Mutating a minibinder against an M23 peptidase domain

The target was a peptidase M23 domain-containing protein from Actinomycetes, and the starting design was a helical minibinder of 68 residues. All structures and binding changes described here are predictions of a computational model, and none was observed in an experiment.

Target sequence: MTPTMRTLLVLALTTVMTLPLAPHSAWAYRPVRFAWPLAPPHQVVRAFEAPATEYGPGHRGVDLAAPPGTPVLAAADAVVLHAGPVADRAVVSLLHTGGLRTTYEPVTPTVHRGQPVRRGDRIGTLTAGHEGCPTDACLHWGAIRTTPPRSRTYLNPLHLLSNGRVRLLPRADSNAPRRDAA

Starting design: MNEFFEKMYERYKPYFKDGDNVESVIETAFDLGLNKFFVEEAKELGFKSEDEFQKAFLKYVLEKEEEQ

The binder's second helix lay across target strands carrying His82, Val86, Val91 and Thr103, and reached the target's Arg101 and Arg152 with acidic side chains. Its first helix sat by the target's Pro85 to Asp88. The third and fourth helices and their connecting loop gathered around the target's Tyr55. This design served as the initial running best.

Trial 1 combined Y15F and A29K. The binder's Tyr15 had rested against the target's Pro85, Val86 and Ala87, while Ala29 only grazed Val86. Predicted affinity was essentially unchanged, and neither mutation was kept. Phe15 still met Pro85 and Ala87, and Lys29 leaned on Val86. The tyrosine hydroxyl seemed dispensable here, although the two mutations could have offset each other.

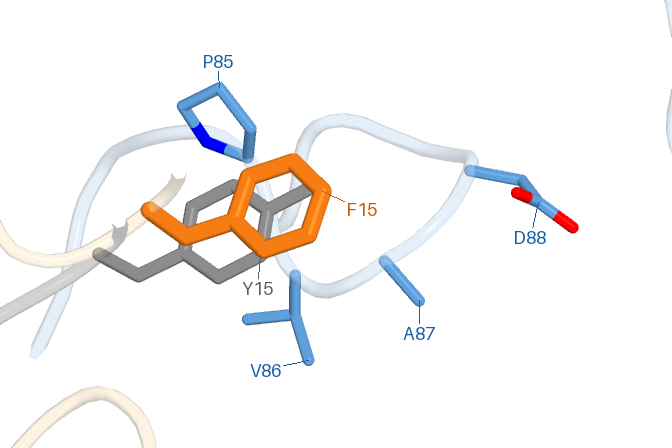
Y15F beside the target's Pro85, Val86, Ala87 and Asp88, with the old side chain in gray, the new one in orange and target residues in blue. Dashes in these pictures mark polar contacts in a single prediction; the text counts only contacts that most of the models share.

Trial 2 paired Y12L with L32Y. The binder's Tyr12 had touched the target's Val86 and Ala87, and Leu32 had sat against Val91, Thr103 and Glu105. The variant was expected to be a much weaker binder and was dropped. Leu12 hardly reached Val86, and Tyr32 retained only Val91. A bulky, hydroxyl-tipped ring may have fitted the leucine's site poorly, but the loss could not be assigned to either mutation alone.

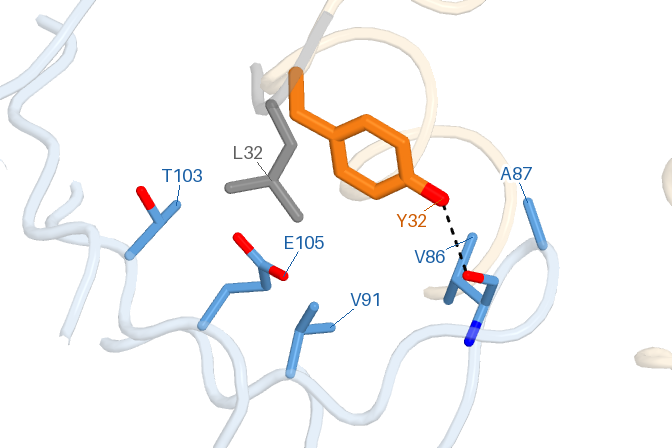
L32Y with the target's Val86, Ala87, Val91, Thr103 and Glu105.

Trial 3 made E50M in the fourth helix, where the glutamate lay against the target's Glu54 and Tyr55. Predicted affinity stayed about level, so the running best stood. Met50 touched the same two residues and formed backbone hydrogen bonds with them. In this arrangement, a flexible neutral chain apparently did as well as the acid.

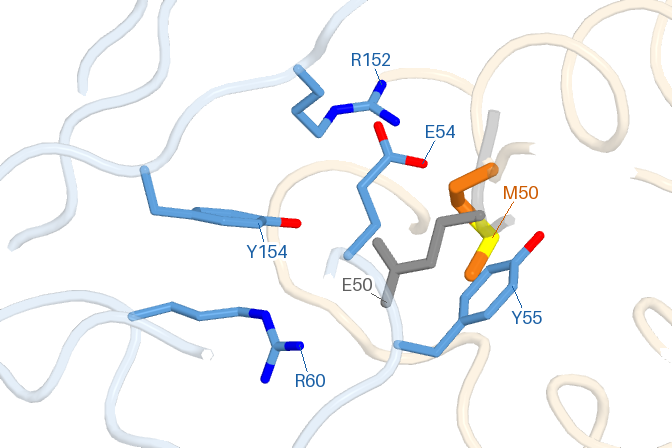
E50M with the target's Glu54, Tyr55, Arg60, Arg152 and Tyr154.

Trial 4, R11D, reversed the charge of a first-helix arginine that formed a salt bridge with the target's Asp88. The design was expected to bind about as well as before and was not adopted. Asp11 made no lasting contact with the target. The bridge probably contributed little, as is common for ion pairs exposed to water.

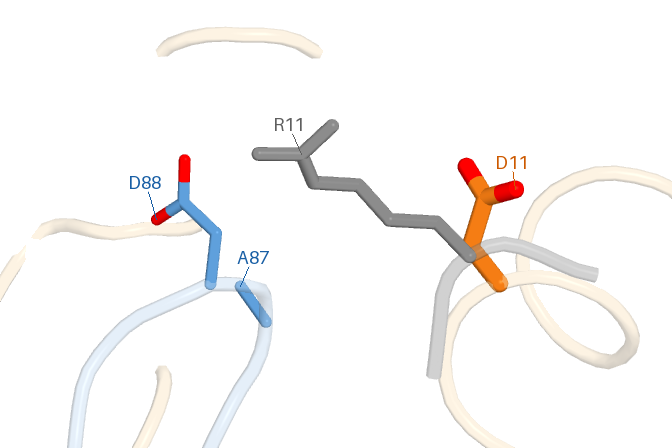
R11D near the target's Ala87 and Asp88.

Trial 5 introduced Y12H, replacing the ring that touched the target's Val86 and Ala87. There was no appreciable change in predicted affinity, and Tyr12 stayed. His12 had no persistent target contact, which suggested that the tyrosine's direct contacts were not essential.

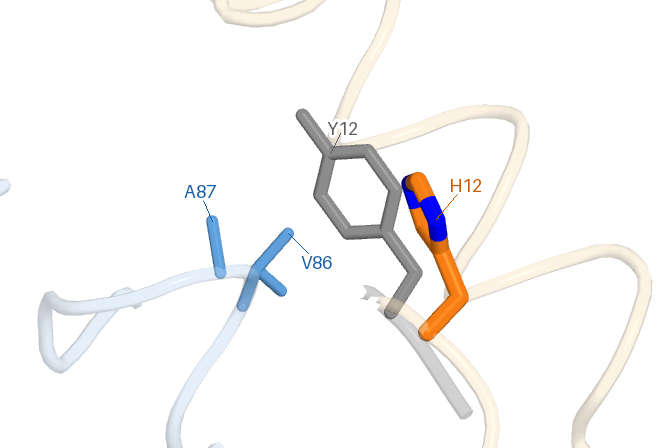
Y12H near the target's Val86 and Ala87.

Trial 6 tested Y12V at that same tyrosine beside the target's Val86 and Ala87. Predicted affinity was lower, and the mutation was discarded. Val12 did not engage the target, but neither had histidine, so that alone was no explanation. The binder's Leu34 also lost its contacts with the target's Val86 and Arg89. A ring at position 12 may have supported nearby binder residues better than a small branched side chain.

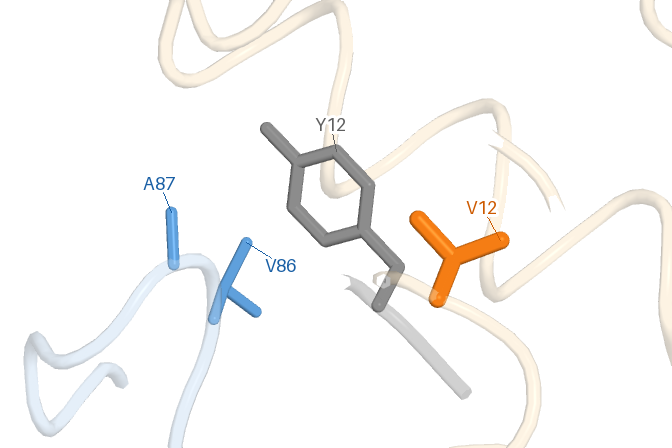
Y12V near the target's Val86 and Ala87.

Trial 7 made T28V in the second helix, where the threonine contacted the target's His82, Val91 and Ser93. The result was expected to be a stronger binder and became the running best. Val28 kept His82 and Val91 and exchanged Ser93 for Val86. Nearby, the binder's Val25 reached Val86, and its Ser24 gained a hydrogen bond to His82. Valine has nearly the shape of threonine with a methyl in place of the hydroxyl, which likely suited this largely nonpolar patch.

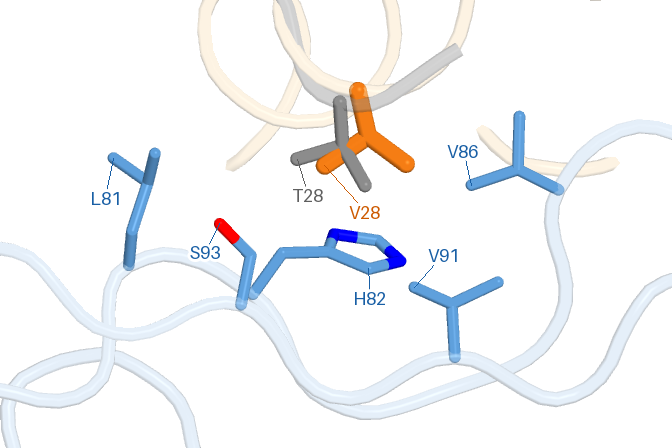
T28V among the target's Leu81, His82, Val86, Val91 and Ser93.

Trial 8 was D31G. The binder's Asp31 had formed salt bridges with the target's Arg101 and Arg152, touched Ile144 and made a backbone hydrogen bond to Tyr154. Predicted affinity fell sharply, and the aspartate was retained. Gly31 only brushed the surrounding target residues. Removing a negative charge from between two arginines was the likely cost, and glycine may also have loosened the helix.

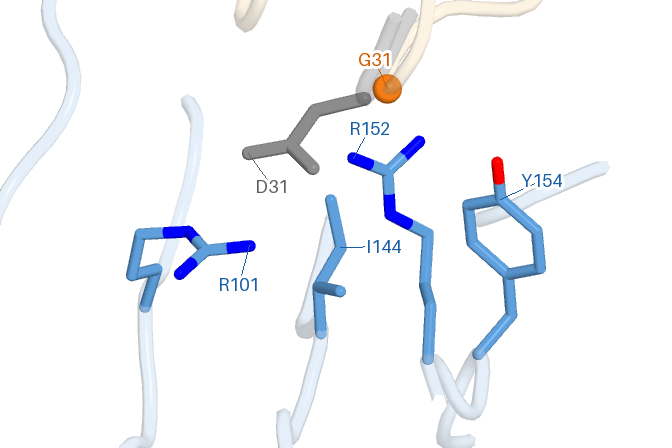
D31G with the target's Arg101, Ile144, Arg152 and Tyr154.

Trial 9 combined Y15N and V39K. In the running best, the binder's Tyr15 covered the target's Pro85, Val86 and Ala87 and hydrogen-bonded to Asp88, while Val39 touched Tyr55. The pair left predicted affinity about where it was and was not carried forward. Asn15 stayed against Pro85 and Val86 and hydrogen-bonded to the backbone of Ala87, and Lys39 still met Tyr55. Both positions seemed able to take polar side chains that preserved some contact.

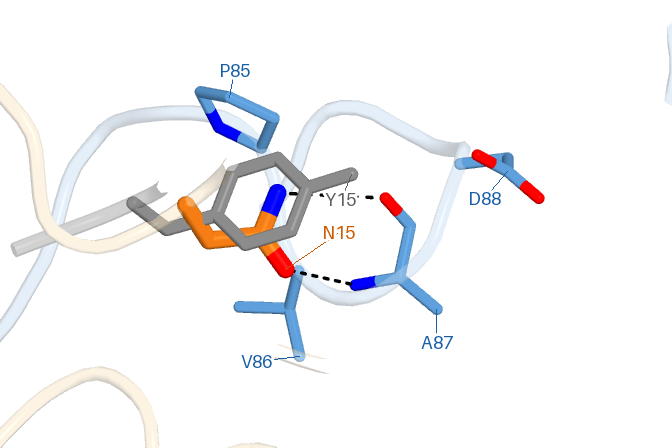
Y15N beside the target's Pro85, Val86, Ala87 and Asp88.

Trial 10 added a hydroxyl through F30Y. The binder's Phe30 had engaged the target only through a backbone hydrogen bond to Tyr154. This variant was expected to be a far weaker binder and was set aside. Tyr30 kept that bond and added contact with Arg152, while the binder's Tyr12 and Val25 lost touch with the target's Val86. These changes did not readily explain so large a drop, though the hydroxyl may have disturbed the binder's own packing.

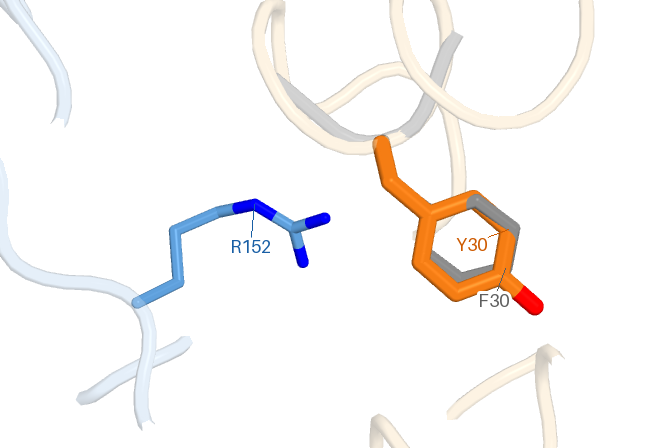
F30Y beside the target's Arg152.

Trial 11 brought together D20E and L34F. The binder's Asp20 had made a backbone hydrogen bond to the target's Arg113, and Leu34, in the third helix, touched only Arg89. Predicted affinity was higher, and both mutations entered the running best. Glu20 added a salt bridge to Arg113, while Phe34 spread over Val86, Ala87, Arg89 and Val91. Farther away, the binder's Glu50 gained a salt bridge to the target's Arg60. The longer acid and the broader nonpolar ring were both plausible contributors, and their effects were not separated.

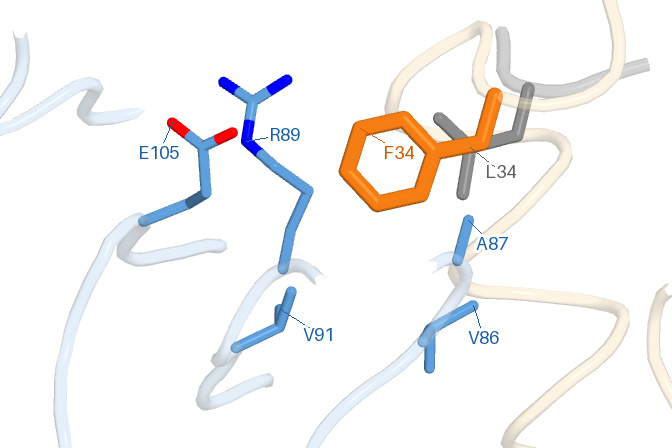
L34F with the target's Val86, Ala87, Arg89, Val91 and Glu105.

Trial 12 made E20Y and E27Y. The binder's Glu20 and Glu27 had formed salt bridges with the target's Arg113 and Arg101, respectively. The double mutant had much lower predicted affinity and was rejected. Tyr20 lay against His82, Gly84 and Pro85, and Tyr27 still touched Arg101, but both bridges were gone, as was the one from the binder's Glu50 to the target's Arg60. The added ring contacts apparently could not replace the charge pairing, though the share of each mutation was unknown.

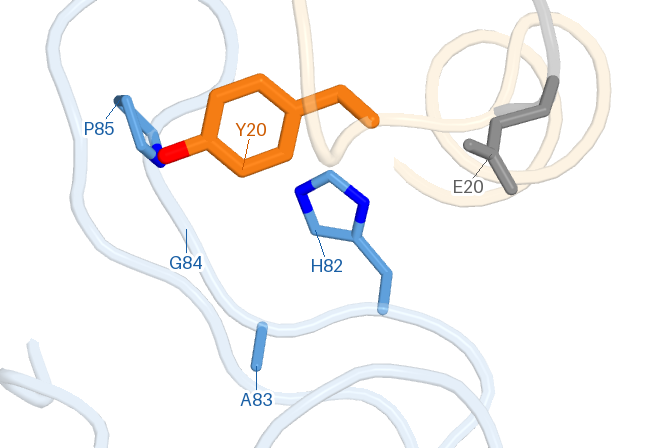
E20Y, with the old binder laid onto the new pose, near the target's His82, Ala83, Gly84 and Pro85.

Trial 13 tried L32I at the leucine seated against the target's Val91, Thr103 and Glu105. The design was expected to be a weaker binder, so Leu32 remained. Ile32 held all three contacts and added Val86, but the binder's Tyr12, Val25 and Phe34 all lost that same target valine. Isoleucine branches closer to the backbone, and this may have nudged its neighbors out of place.

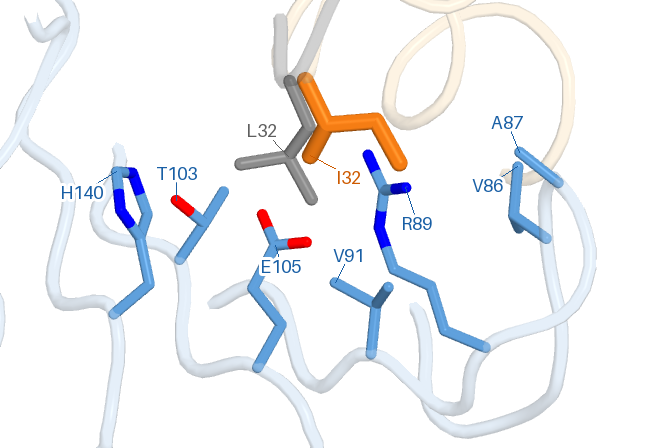
L32I among the target's Val86, Ala87, Arg89, Val91, Thr103, Glu105 and His140.

Trial 14 made S49T in the loop before the fourth helix. The serine had touched the target's Glu54 and formed a backbone hydrogen bond to Tyr55. Predicted affinity rose, and this became the running best. Thr49 made the same contacts, while the binder's Phe47 gained a backbone hydrogen bond to Tyr55 and its Glu50 no longer sat close to the like charge of the target's Glu54. The extra methyl may have steadied the loop in a more favorable shape.

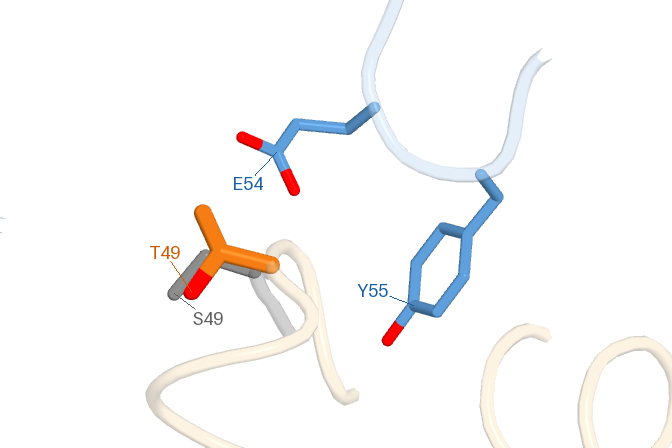
S49T beside the target's Glu54 and Tyr55.

Trial 15 paired D31W with E50F. The binder's Asp31 had bridged the target's Arg101 and Arg152, and Glu50 by now bridged Arg60 and Arg152 while lying against Tyr55. The variant was expected to be a much weaker binder and was not kept. The binder shifted on the target, with Trp31 against Thr103, His140, Gly142, Ile144 and Tyr154, and Phe50 against Glu54 and Tyr55. Neither ring could supply a negative charge to the arginines, a likely cause that agreed with D31G, although the two mutations were not tested apart.

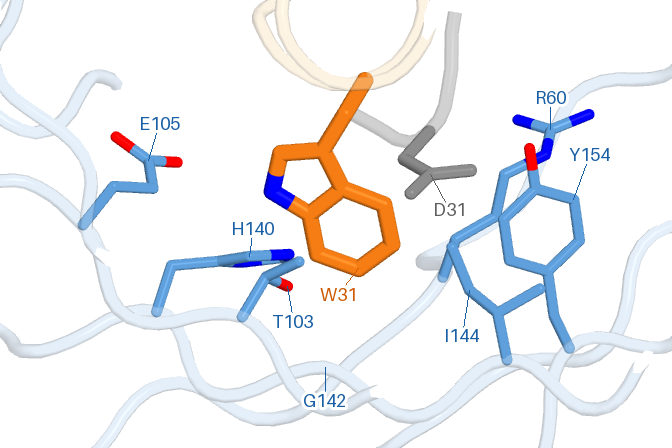
D31W with the target's Arg60, Thr103, Glu105, His140, Gly142, Ile144 and Tyr154.

Trial 16 applied L32I to the design carrying Thr49, in which Leu32 still met the target's Val91, Thr103 and Glu105. Predicted affinity was far lower, and the running best was unchanged. Ile32 gained Val86 but lost Thr103, and the binder's Tyr12 and Val25 again came away from Val86. The repeat suggested that this site was sensitive to shape, since leucine and isoleucine are equal in size and similarly nonpolar.

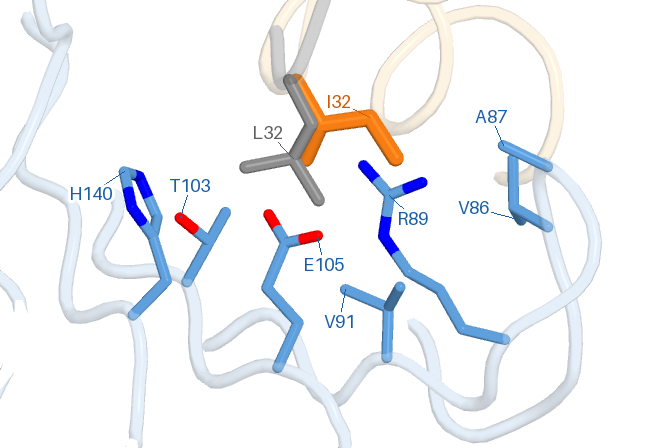
L32I in the Thr49 design, with the target's Val86, Ala87, Arg89, Val91, Thr103, Glu105 and His140.

Trial 17 made E50L, replacing the glutamate that touched the target's Tyr55 and paired with Arg60 and Arg152. A large drop in predicted affinity followed, and Glu50 was retained. Leu50 lay against Glu54 and Tyr55 without either salt bridge, and the binder's Phe34 lost the target's Val86 and Arg89. Methionine had been tolerated here in the starting design, where Glu50 had not yet formed those bridges. The charge probably mattered once it was placed to reach the arginines, though leucine's branched shape may also have played a part.

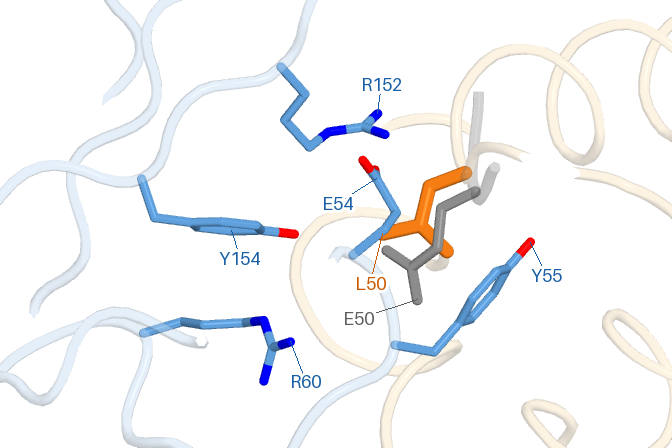
E50L with the target's Glu54, Tyr55, Arg60, Arg152 and Tyr154.

The best design overall came from trial 14 and carried D20E, T28V, L34F and S49T. It was expected to be a much stronger binder than the starting design, and its interface was predicted with confidence.

Final design: MNEFFEKMYERYKPYFKDGENVESVIEVAFDLGFNKFFVEEAKELGFKTEDEFQKAFLKYVLEKEEEQ

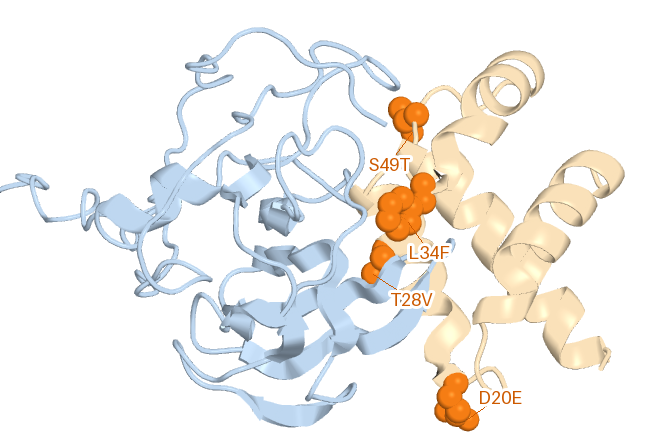
The whole final complex, with the target in pale blue, the binder in pale orange and the side chains that differ from the start as orange spheres.

The predictions favored a closely fitted nonpolar center against the target's His82, Val86 and Val91. On the binder, that meant valine over threonine at 28 and leucine over isoleucine at 32. Phenylalanine at 34 extended this patch, although its gain came together with Glu20, whose bridge to the target's Arg113 was not a steady feature of the final model. Beside the center, the predictions favored acids facing the target's Arg60, Arg101 and Arg152: binder Asp31, Glu50 once it reached the arginines, and possibly Glu27. Threonine was preferred to serine at 49, next to the target's Glu54 and Tyr55.

Binder positions 11, 15, 29 and 39 appeared more forgiving, and position 12 accepted tyrosine or histidine but fared worse with valine. The predictions argued against tyrosine at 30, against reshaping Leu32, and against trading the acids that paired with the arginines for glycine, leucine or aromatic rings, even when the replacement touched more of the target.